Design review: a nanobody against the RelE toxin

The target is the addiction module toxin RelE from Gammaproteobacteria, and the binder is a nanobody.

Target sequence: MLRIFETKYFYKWAEAHNIEDNSLVKAIDELCYGNTDGDLGGFLHKKRVARQGQGKSKGYRTIIALKIDEKAFFVYGFAKNDLGNIDTKTLKAFKQLAKDFMSMNNTQIELALSNKELFEVDNHGKK

Starting nanobody: EVQLVESGGGLVQAGGSLRLSCVASGIGTLNSFMAWYRQPPGNERDWVATILWGVTNTADSVKGRFTVSRDNAKNTLYLQMNSLEPEDTATYYCWDFLVIIWGQGTLVTVSS

Computed backbone of the complex, before any changes:
Amino acid sequence: MLRIFETKYFYKWAEAHNIEDNSLVKAIDELCYGNTDGDLGGFLHKKRVARQGQGKSKGYRTIIALKIDEKAFFVYGFAKNDLGNIDTKTLKAFKQLAKDFMSMNNTQIELALSNKELFEVDNHGKK
Amino acid sequence: EVQLVESGGGLVQAGGSLRLSCVASGIGTLNSFMAWYRQPPGNERDWVATILWGVTNTADSVKGRFTVSRDNAKNTLYLQMNSLEPEDTATYYCWDFLVIIWGQGTLVTVSS
Repeated sequence: MLRIFETKYFYKWAEAHNIEDNSLVKAIDELCYGNTDGDLGGFLHKKRVARQGQGKSKGYRTIIALKIDEKAFFVYGFAKNDLGNIDTKTLKAFKQLAKDFMSMNNTQIELALSNKELFEVDNHGKK
Repeated sequence: EVQLVESGGGLVQAGGSLRLSCVASGIGTLNSFMAWYRQPPGNERDWVATILWGVTNTADSVKGRFTVSRDNAKNTLYLQMNSLEPEDTATYYCWDFLVIIWGQGTLVTVSS
């Protein structure tokens, strides 16, 4: 079963914007089937997440690091009005951060969860 | 408003050492996910090291010579650079994941 994580920064942002865990699980499921709003290279994807009670076209954009069949990290979120062009050097930095997350072993992940640097999304609900 | 300020750069002879500092100004800004990058003259900005709360990764080209660390009490990120070589000549930047900003950079020149 694919494990889904949020950085503490995404977790706080998601709570502030009333984004439910089932919306996060749905977004990851769609990415695993190839439904992305932008493949940024490496492990990195843009993906819209619906606002509560609204369709995806009015949803928030997120940056997700995904390794198929293994793990996904919600890294950053944008409100639609906060969207600007991500420059090349910043995109390169996000790509390296995705690699850094994917290089964490299980012990490092469990420590990050214990220290509340990462939060795990419950992913054993129905598809 | 958050700004990142790098310091500690300068001219040093090959084999020498420098410690770079990155101080965040503004409220609540030095976070768990930060990195050092460097841009050699006329080249792209290259990854040097990342710190994820307490986990560090370092580029192979500087592994064993450079160490990233953080002092949360001083709101400061450090890069300890030892056994410097002329190819380490670059402007060094810190990067903050949370606010998605770069510092202004500090120039390191390593002479042979």

Every structure and every outcome below is computed, not measured, so read each statement about binding as a prediction; residues are numbered sequentially along each chain shown.

The first round makes three mutations in CDR2, the nanobody's second binding loop: T50I, L52I and N57Y. In the starting design, which is the current lead, T50 hydrogen-bonds to the target's D100 and rests against it, L52 touches D100 and M104, and N57 hydrogen-bonds to D100 and S103. The modelled interface deteriorates severely, and the current lead stays. The model no longer settles on a trustworthy arrangement, so the new contacts cannot be read. A plausible reason is that isoleucine at 50 cannot hydrogen-bond to the acidic D100, but the round does not separate the three changes.

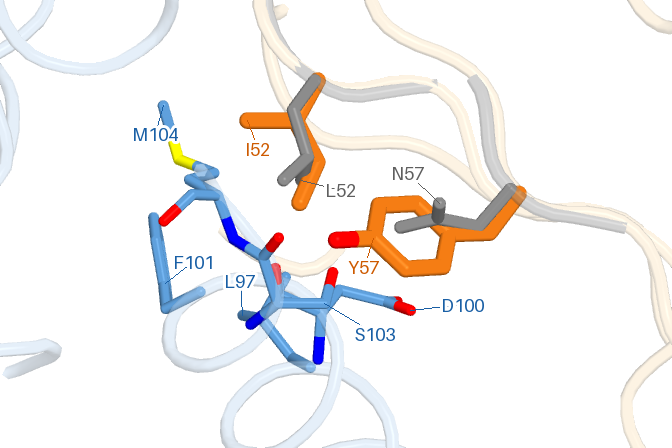
Close-up of L52I and N57Y laid onto the earlier design's pose, near target residues D100, S103 and M104, with old side chains gray, new ones orange and the target blue. In every panel, a dashed line is a polar contact in that particular model; a bond that most other predictions lack is treated as absent in the text.

The next round combines S32T in CDR1 with L98M and I100T in CDR3. S32 hydrogen-bonds to the target's E117, L98 lies against Y9, and I100 sits between Y76 and F94. Together the mutations are predicted to be tolerated, with no real change, and the current lead stays. T32 keeps the bond to E117, M98 still covers Y9, and T100 holds Y76 but gives up F94. The likely reason is that most of the original contacts survive these modest changes.

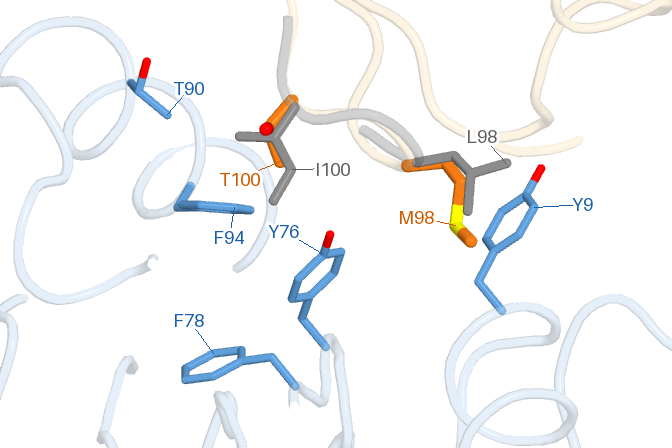
Close-up of L98M and I100T beside target residues Y9, Y76 and F94.

Two mutations come next: F33Y in CDR1 and L52F in CDR2. F33 contacts the target's T7 and F101, while L52 contacts D100 and M104. The pair is predicted to be advantageous, and this design becomes the current lead. Y33 now hydrogen-bonds to D100 and to the backbone of the target's L97, and F52 spreads over F101, M104, E117 and L118. The gain probably reflects a hydroxyl placed beside an acidic residue and a larger ring on a greasy surface, though the round cannot apportion credit.

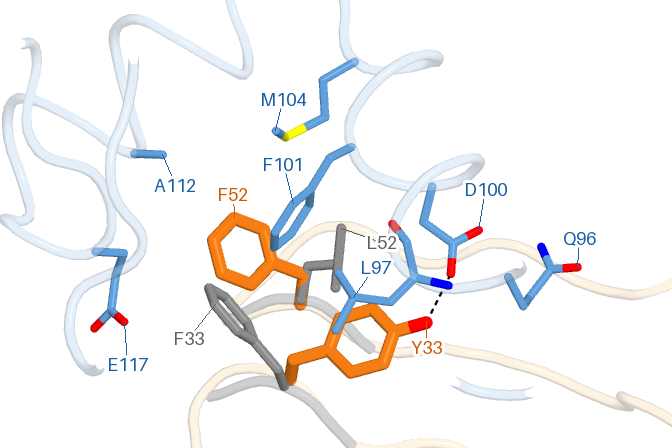
Close-up of F33Y and L52F around target residues L97, D100, F101 and M104.

This round carries G54D and V55F in CDR2 and L98N in CDR3. G54 has no lasting contact with the target, V55 touches Q108, and L98 covers Y9 while its backbone hydrogen-bonds to Y76. The modelled interface improves again, and all three mutations are carried forward. F55 reaches D100, M104 and Q108, D54 makes only a light touch on Q108 and L111, and N98 hydrogen-bonds to E117. The larger ring at 55 is a reasonable explanation, but no single mutation has been isolated.

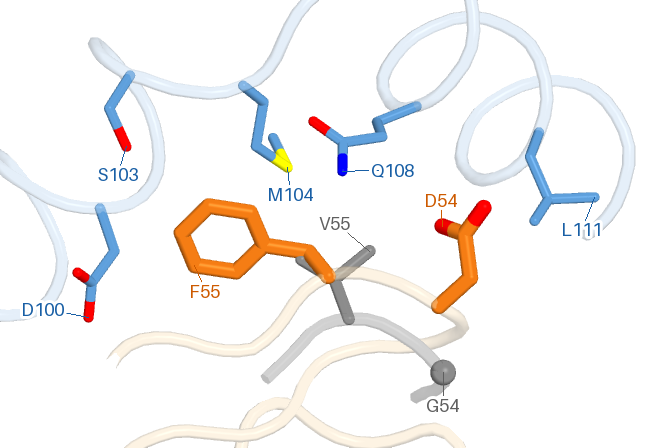
Close-up of G54D and V55F near target residues D100, M104, Q108 and L111.

N31T, D54S and N98D are tried together. N31, in CDR1, leans on the target's E117; D54 grazes Q108 and L111; N98 hydrogen-bonds to E117. The result is level with the current lead, which stays in place. T31 and S54 find no lasting contact, and D98 only skims Y9 and Y76. Meanwhile the binder's unchanged S32 picks up a hydrogen bond to E117, which may compensate for the one lost at 98.

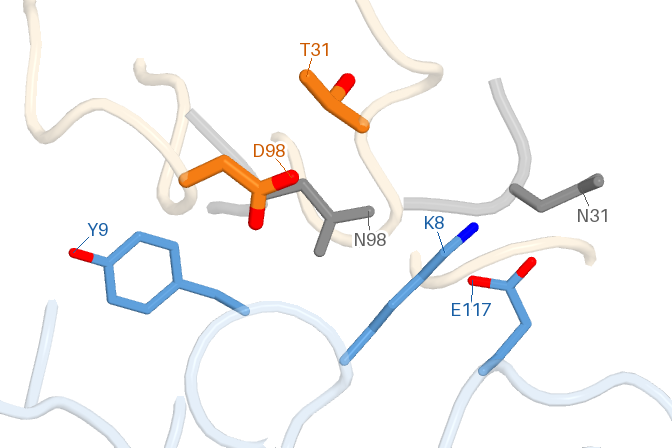
Close-up of N31T and N98D near target residues K8, Y9 and E117.

Next come Y33F in CDR1 and F97L in CDR3. Y33 touches the target's L97, D100 and F101 and hydrogen-bonds to D100; the binder's F97 sits among T7, Y9, V75, F94 and the target's L97. The modelled interface deteriorates, and the current lead stays. F33 keeps the target's L97 and F101 but loses D100, while the leucine now at binder position 97 reaches only T7 and the target's L97. Removing the hydroxyl that pairs with D100 is a likely cause, although the loss at 97 may share the blame.

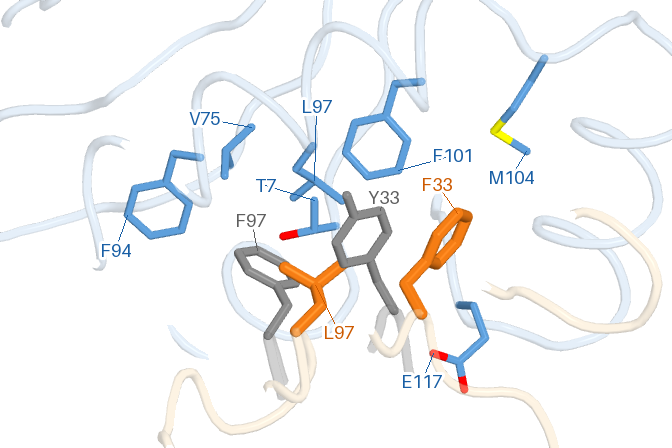
Close-up of Y33F and F97L among target residues T7, V75, F94, L97 and F101.

The following round tests N31K, F97Y and N98S. As before, N31 leans on E117, F97 occupies the pocket formed by the target's T7, Y9, V75, F94 and L97, and N98 hydrogen-bonds to E117. The combination is predicted to be tolerated, neither gaining nor losing, so the current lead stays. Y97 keeps its predecessor's contacts and adds hydrogen bonds to T7 and the backbone of V75. K31 makes only slight contact with E117, and S98 does the same with Y9. The new polar bonds at 97 may offset the one lost at 98.

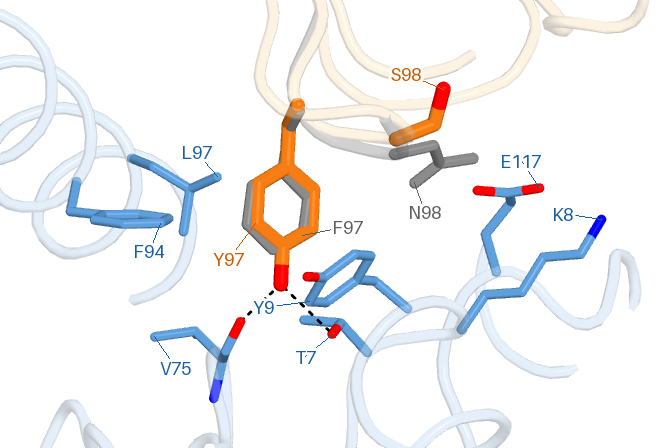
Close-up of F97Y and N98S near target residues T7, Y9, V75, F94 and E117.

N31Y, S32H and N98R go in together. N31 rests on E117, S32 only brushes it, and N98 hydrogen-bonds to it. This set is predicted to be damaging, and the current lead is kept. Y31 touches T7, K8, Y9 and E117 only lightly, H32 settles against E117, and R98 moves onto Y9, giving up the bond to E117. The unchanged I100 also loses F94. One likely problem is the positive charge of R98 in the neighborhood of the target's positive K8, but Y31 and H32 remain possible causes.

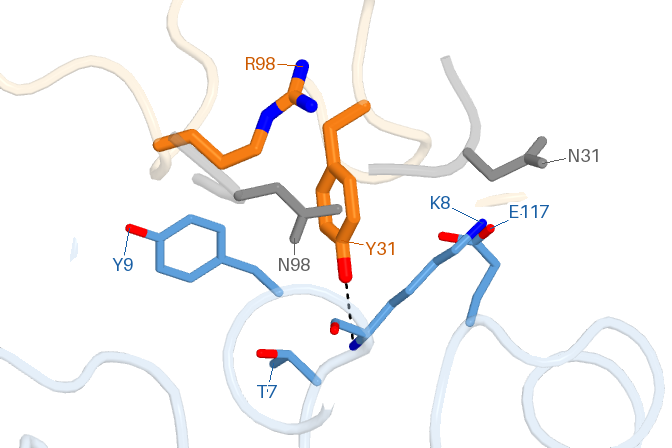
Close-up of N31Y and N98R, with the old binder laid onto the new pose, near target residues K8, Y9 and E117.

Two CDR3 mutations follow, F97W and N98K. F97 still contacts the target's T7, Y9, V75, F94 and L97, and N98 hydrogen-bonds to E117. The modelled interface deteriorates, leaving the current lead unchanged. W97 trades F94 for Y76, and K98 lies on Y9 without the bond to E117. Elsewhere, S32 gains a hydrogen bond to E117, yet F55 loses D100. A second positive side chain at 98 fares poorly, again consistent with repulsion from K8, though the bulkier W97 could also contribute.

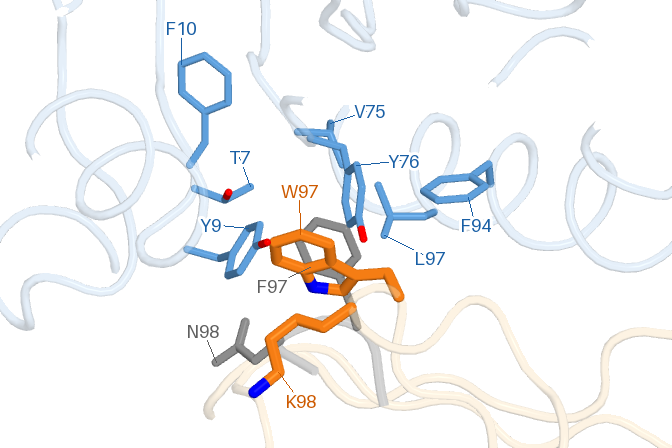
Close-up of F97W and N98K near target residues T7, Y9, V75, Y76 and F94.

N31R, D54N and F97S make up this round. N31 leans on E117, D54 grazes Q108 and L111, and F97 fills the pocket around the target's T7, Y9, V75, F94 and L97. The outcome is essentially unchanged, and the current lead stays. R31 and N54 have no lasting contact, and S97 only skims Y76, F94 and the target's L97. N98 swaps its bond with E117 for contact with Y9, while Y33 regains a hydrogen bond to the backbone of the target's L97. The contacts do not explain why so much lost surface costs so little.

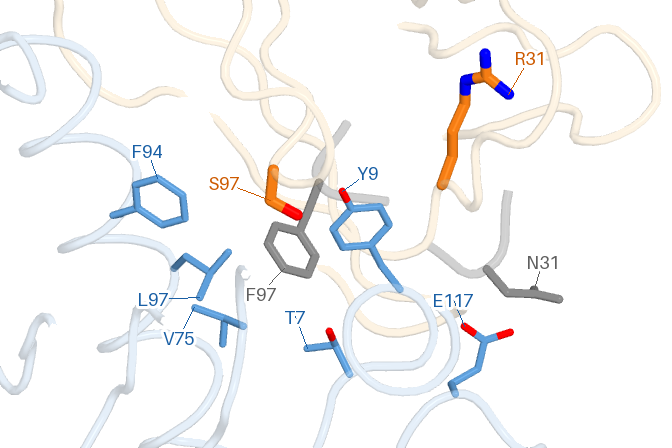
Close-up of N31R and F97S near target residues T7, V75, F94, L97 and E117.

Now W53V and F55Y in CDR2 are paired with F97H in CDR3. W53 touches the target's L111, N115 and E117; F55 covers D100, M104 and Q108; F97 lies among T7, Y9, V75, F94 and the target's L97. The combination is predicted to be advantageous and becomes the current lead. V53 stays on L111 and E117 and adds A112. Y55 gains a hydrogen bond to D100, and H97 gains hydrogen bonds to T7 and the backbone of V75. The improvement may come from polar groups joining rings that still cover the surface. Y97 made similar bonds without a gain, however, so those bonds alone do not account for it.

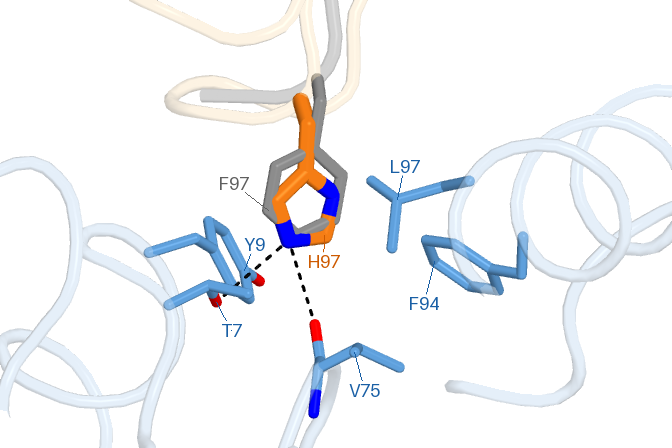
Close-up of F97H among target residues T7, Y9, V75, F94 and L97.

T50S, N57V and I100L are tested next. T50 hydrogen-bonds to D100 and rests on it, N57 also hydrogen-bonds to D100, and I100 contacts Y9, Y76 and F94. The trio is predicted to be tolerated, and the current lead holds. S50 keeps its hydrogen bond, V57 merely brushes D100, and L100 retains all the contacts of I100. Y55 loses its bond to D100. Enough polar partners probably remain around this acidic residue, notably S50 and Y33.

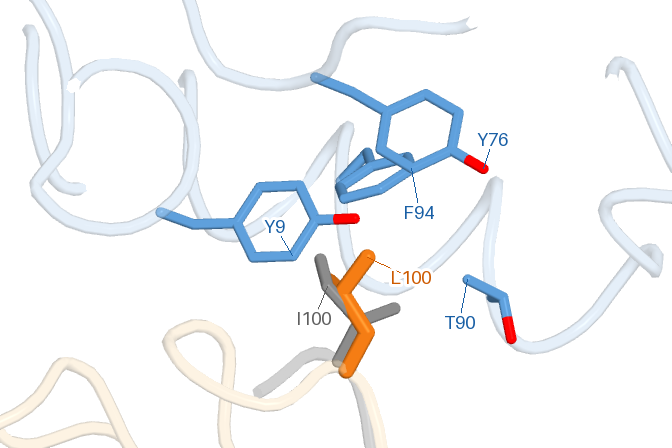
Close-up of I100L beside target residues Y9, Y76 and F94.

This round changes F52G, Y55Q and N57V, all in CDR2. F52 covers the target's F101, M104, A112, E117 and L118; Y55 hydrogen-bonds to D100 and also touches S103, M104 and Q108; N57 hydrogen-bonds to D100. The modelled interface deteriorates, and the current lead stays. G52 has no lasting contact, Q55 makes slight contact with M104 and Q108, and V57 only brushes D100. N31 and Y33 lose hydrogen bonds too. Stripping the ring from a greasy patch is the likeliest cause, since V57 is tolerated in other company, but Q55 may matter as well.

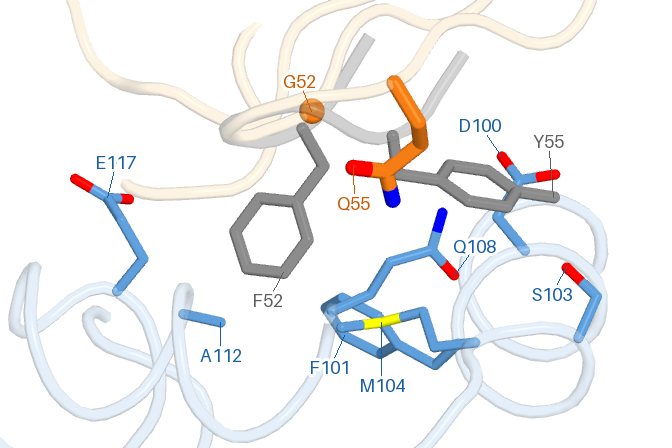
Close-up of F52G and Y55Q near target residues D100, F101, M104, Q108 and A112.

S32T, Y55H and V99L span all three binding loops. S32 brushes E117, Y55 hydrogen-bonds to D100 and covers S103, M104 and Q108, and V99 has no lasting contact. Predicted binding stays about level, so the current lead remains. T32 lightly touches K8 and E117, H55 turns its contact and hydrogen bond to Q108, and L99 still touches nothing lastingly. N98 loses its bond to E117. H55 remains an aromatic, polar side chain, which may help, but the contacts do not fully explain the tolerance.

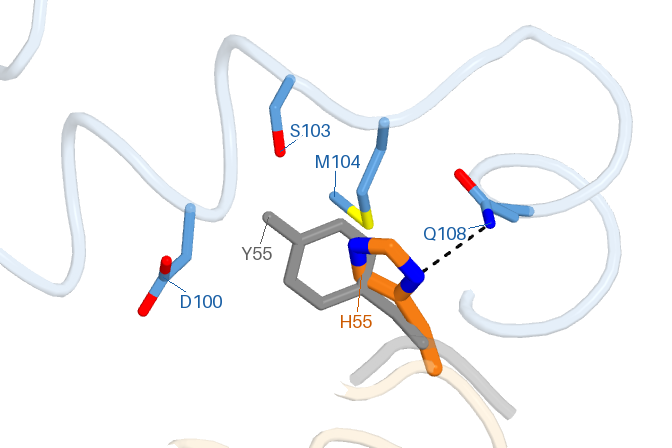
Close-up of Y55H near target residues D100, S103, M104 and Q108.

The next set is N31S, D54G and N98D. N31 hydrogen-bonds to the target's N115 and rests on E117, D54 contacts L111, and N98 touches K8 while hydrogen-bonding to E117. The modelled interface neither improves nor deteriorates, and the current lead stays. S31 keeps E117 but not N115, G54 touches Q108 and L111 lightly, and D98 remains on K8 with its negative charge close to that of E117. Attraction to K8 may balance that repulsion.

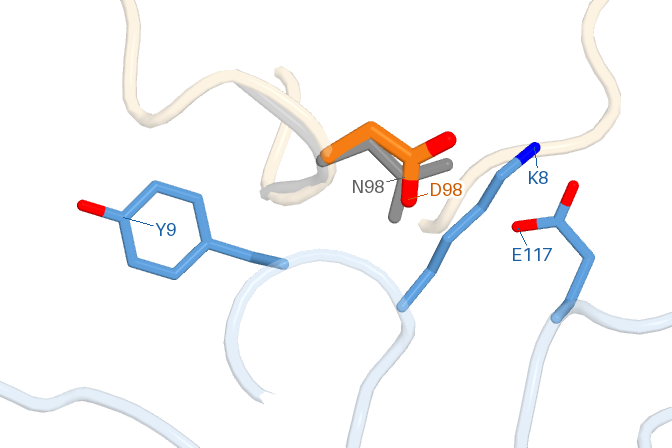
Close-up of N98D between target residues K8, Y9 and E117.

N31E, Y55L and N98D follow. N31 holds N115 and E117, Y55 hydrogen-bonds to D100 and covers S103, M104 and Q108, and N98 contacts K8 and hydrogen-bonds to E117. The set is predicted to be tolerated, and the current lead is retained. E31 still rests on E117, L55 keeps only D100, and D98 forms a salt bridge with K8 despite the nearby E117. N57 gains a hydrogen bond to S103. The new salt bridge may offset what is lost elsewhere.

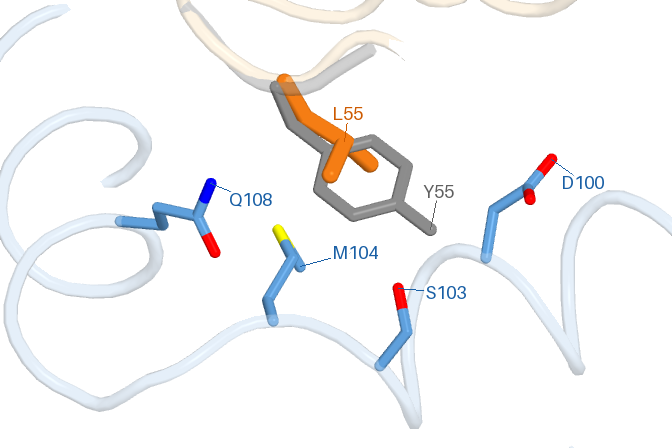
Close-up of Y55L near target residues D100, S103, M104 and Q108.

Here N31Y and Y55L are joined by H97K. N31 holds N115 and E117, Y55 covers D100, S103, M104 and Q108, and H97 hydrogen-bonds to T7 and the backbone of V75 while touching F94 and the target's L97. The combination is predicted to be damaging, and the current lead stays. Y31 touches N115 and E117 without the hydrogen bond, L55 keeps only D100, and K97 retains both hydrogen bonds but loses F94. A charged, non-aromatic side chain suits this greasy surface poorly, which may explain the setback; Y31 is also a suspect, while L55 is tolerated in another combination.

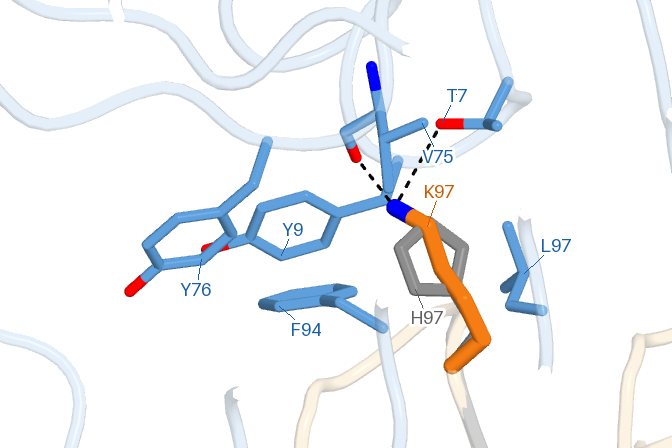
Close-up of H97K among target residues T7, V75, F94 and L97.

S32G and Y55F are changed together. S32 only brushes E117, and Y55 combines its hydrogen bond to D100 with contacts to S103, M104 and Q108. The pair leaves the prediction about where it was, and the current lead stays. G32 still brushes E117, while F55 keeps D100, M104 and Q108 but loses S103 and the hydrogen bond. The retained ring probably does most of the work at 55, with other binder residues still able to pair with D100.

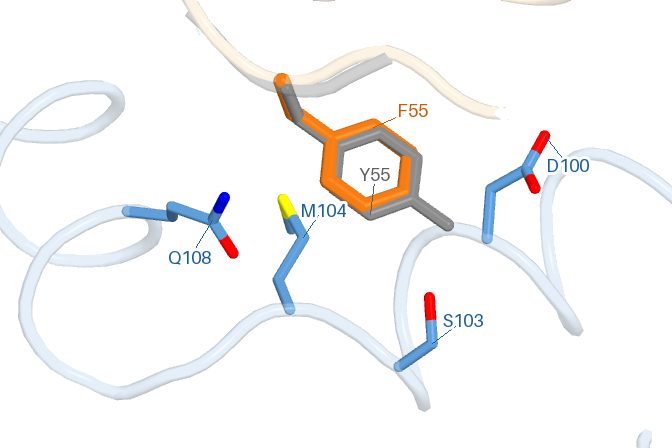
Close-up of Y55F near target residues D100, S103, M104 and Q108.

L30H, D54T and I100L are the mutations in this round. L30, in CDR1, brushes the target's E117; D54 contacts L111; I100 lies against Y9, Y76 and F94. The three are predicted to be tolerated, and the current lead is unchanged. H30 still brushes E117, T54 touches L111 only lightly, and L100 keeps every contact of I100. Leucine and isoleucine are similar in size and greasiness, which fits the result.

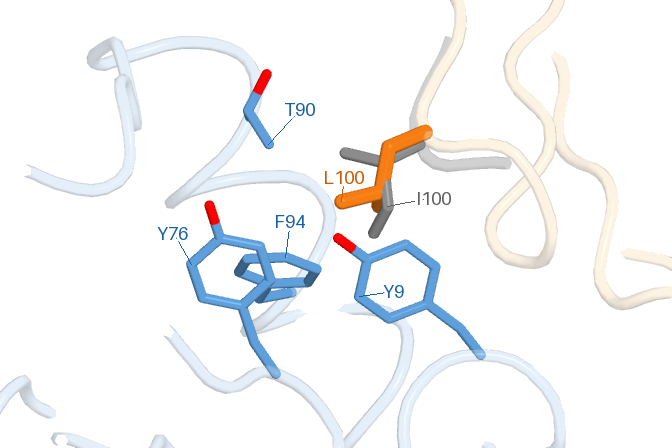
Close-up of I100L beside target residues Y9, Y76 and F94.

The overall best is therefore the design carrying F33Y, L52F, W53V, G54D, V55Y, F97H and L98N relative to the start. Its modelled interface is confident and its predicted binding is much stronger than that of the starting design.

Final nanobody: EVQLVESGGGLVQAGGSLRLSCVASGIGTLNSYMAWYRQPPGNERDWVATIFVDYTNTADSVKGRFTVSRDNAKNTLYLQMNSLEPEDTATYYCWDHNVIIWGQGTLVTVSS

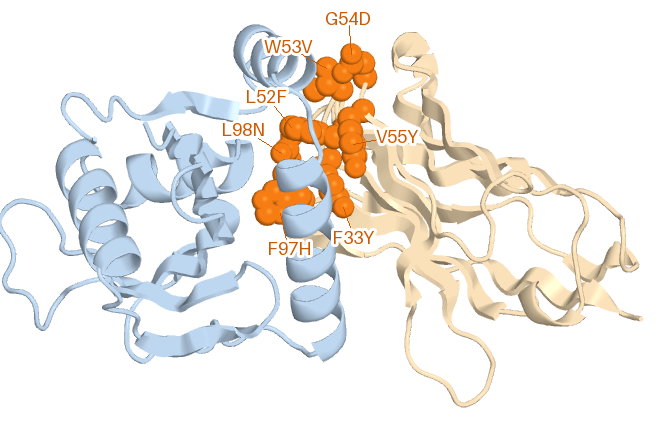
The whole final complex, with the target pale blue, the binder pale orange and the side chains that differ from the start shown as orange spheres.

What this target wants, according to the predictions, is a binder that pairs polar groups with D100 and lays broad side chains over the greasy surface around it. Position 33 favors tyrosine over phenylalanine, and position 50 favors a small hydroxyl side chain: serine is tolerated, while isoleucine appears only in the round that collapses. N57 also pairs with D100, but valine can be tolerated there. Position 52 favors a large aromatic side chain over F101, M104 and A112, and glycine is best avoided. Position 55 also favors a ring; leucine can be tolerated, while glutamine appears in a damaging combination.

In CDR3, an uncharged side chain at 100, such as isoleucine or leucine, suits Y9 and Y76. Histidine is the favored choice at 97, but the evidence is mixed: tyrosine and even serine are tolerated, whereas leucine, tryptophan and lysine all appear in damaging rounds. At 98, between K8 and E117, asparagine is favored and aspartate tolerated; arginine and lysine are the ones to avoid. Position 31 accepts many side chains, but tyrosine appears only in damaging combinations. Position 54 is forgiving, and valine serves at 53. The framework deserves protection too: E44 and D46 form salt bridges with K92, while W47 and W102 rest on the helical surface. Because most mutations were tested in groups, these preferences are guides to the next design, not isolated effects.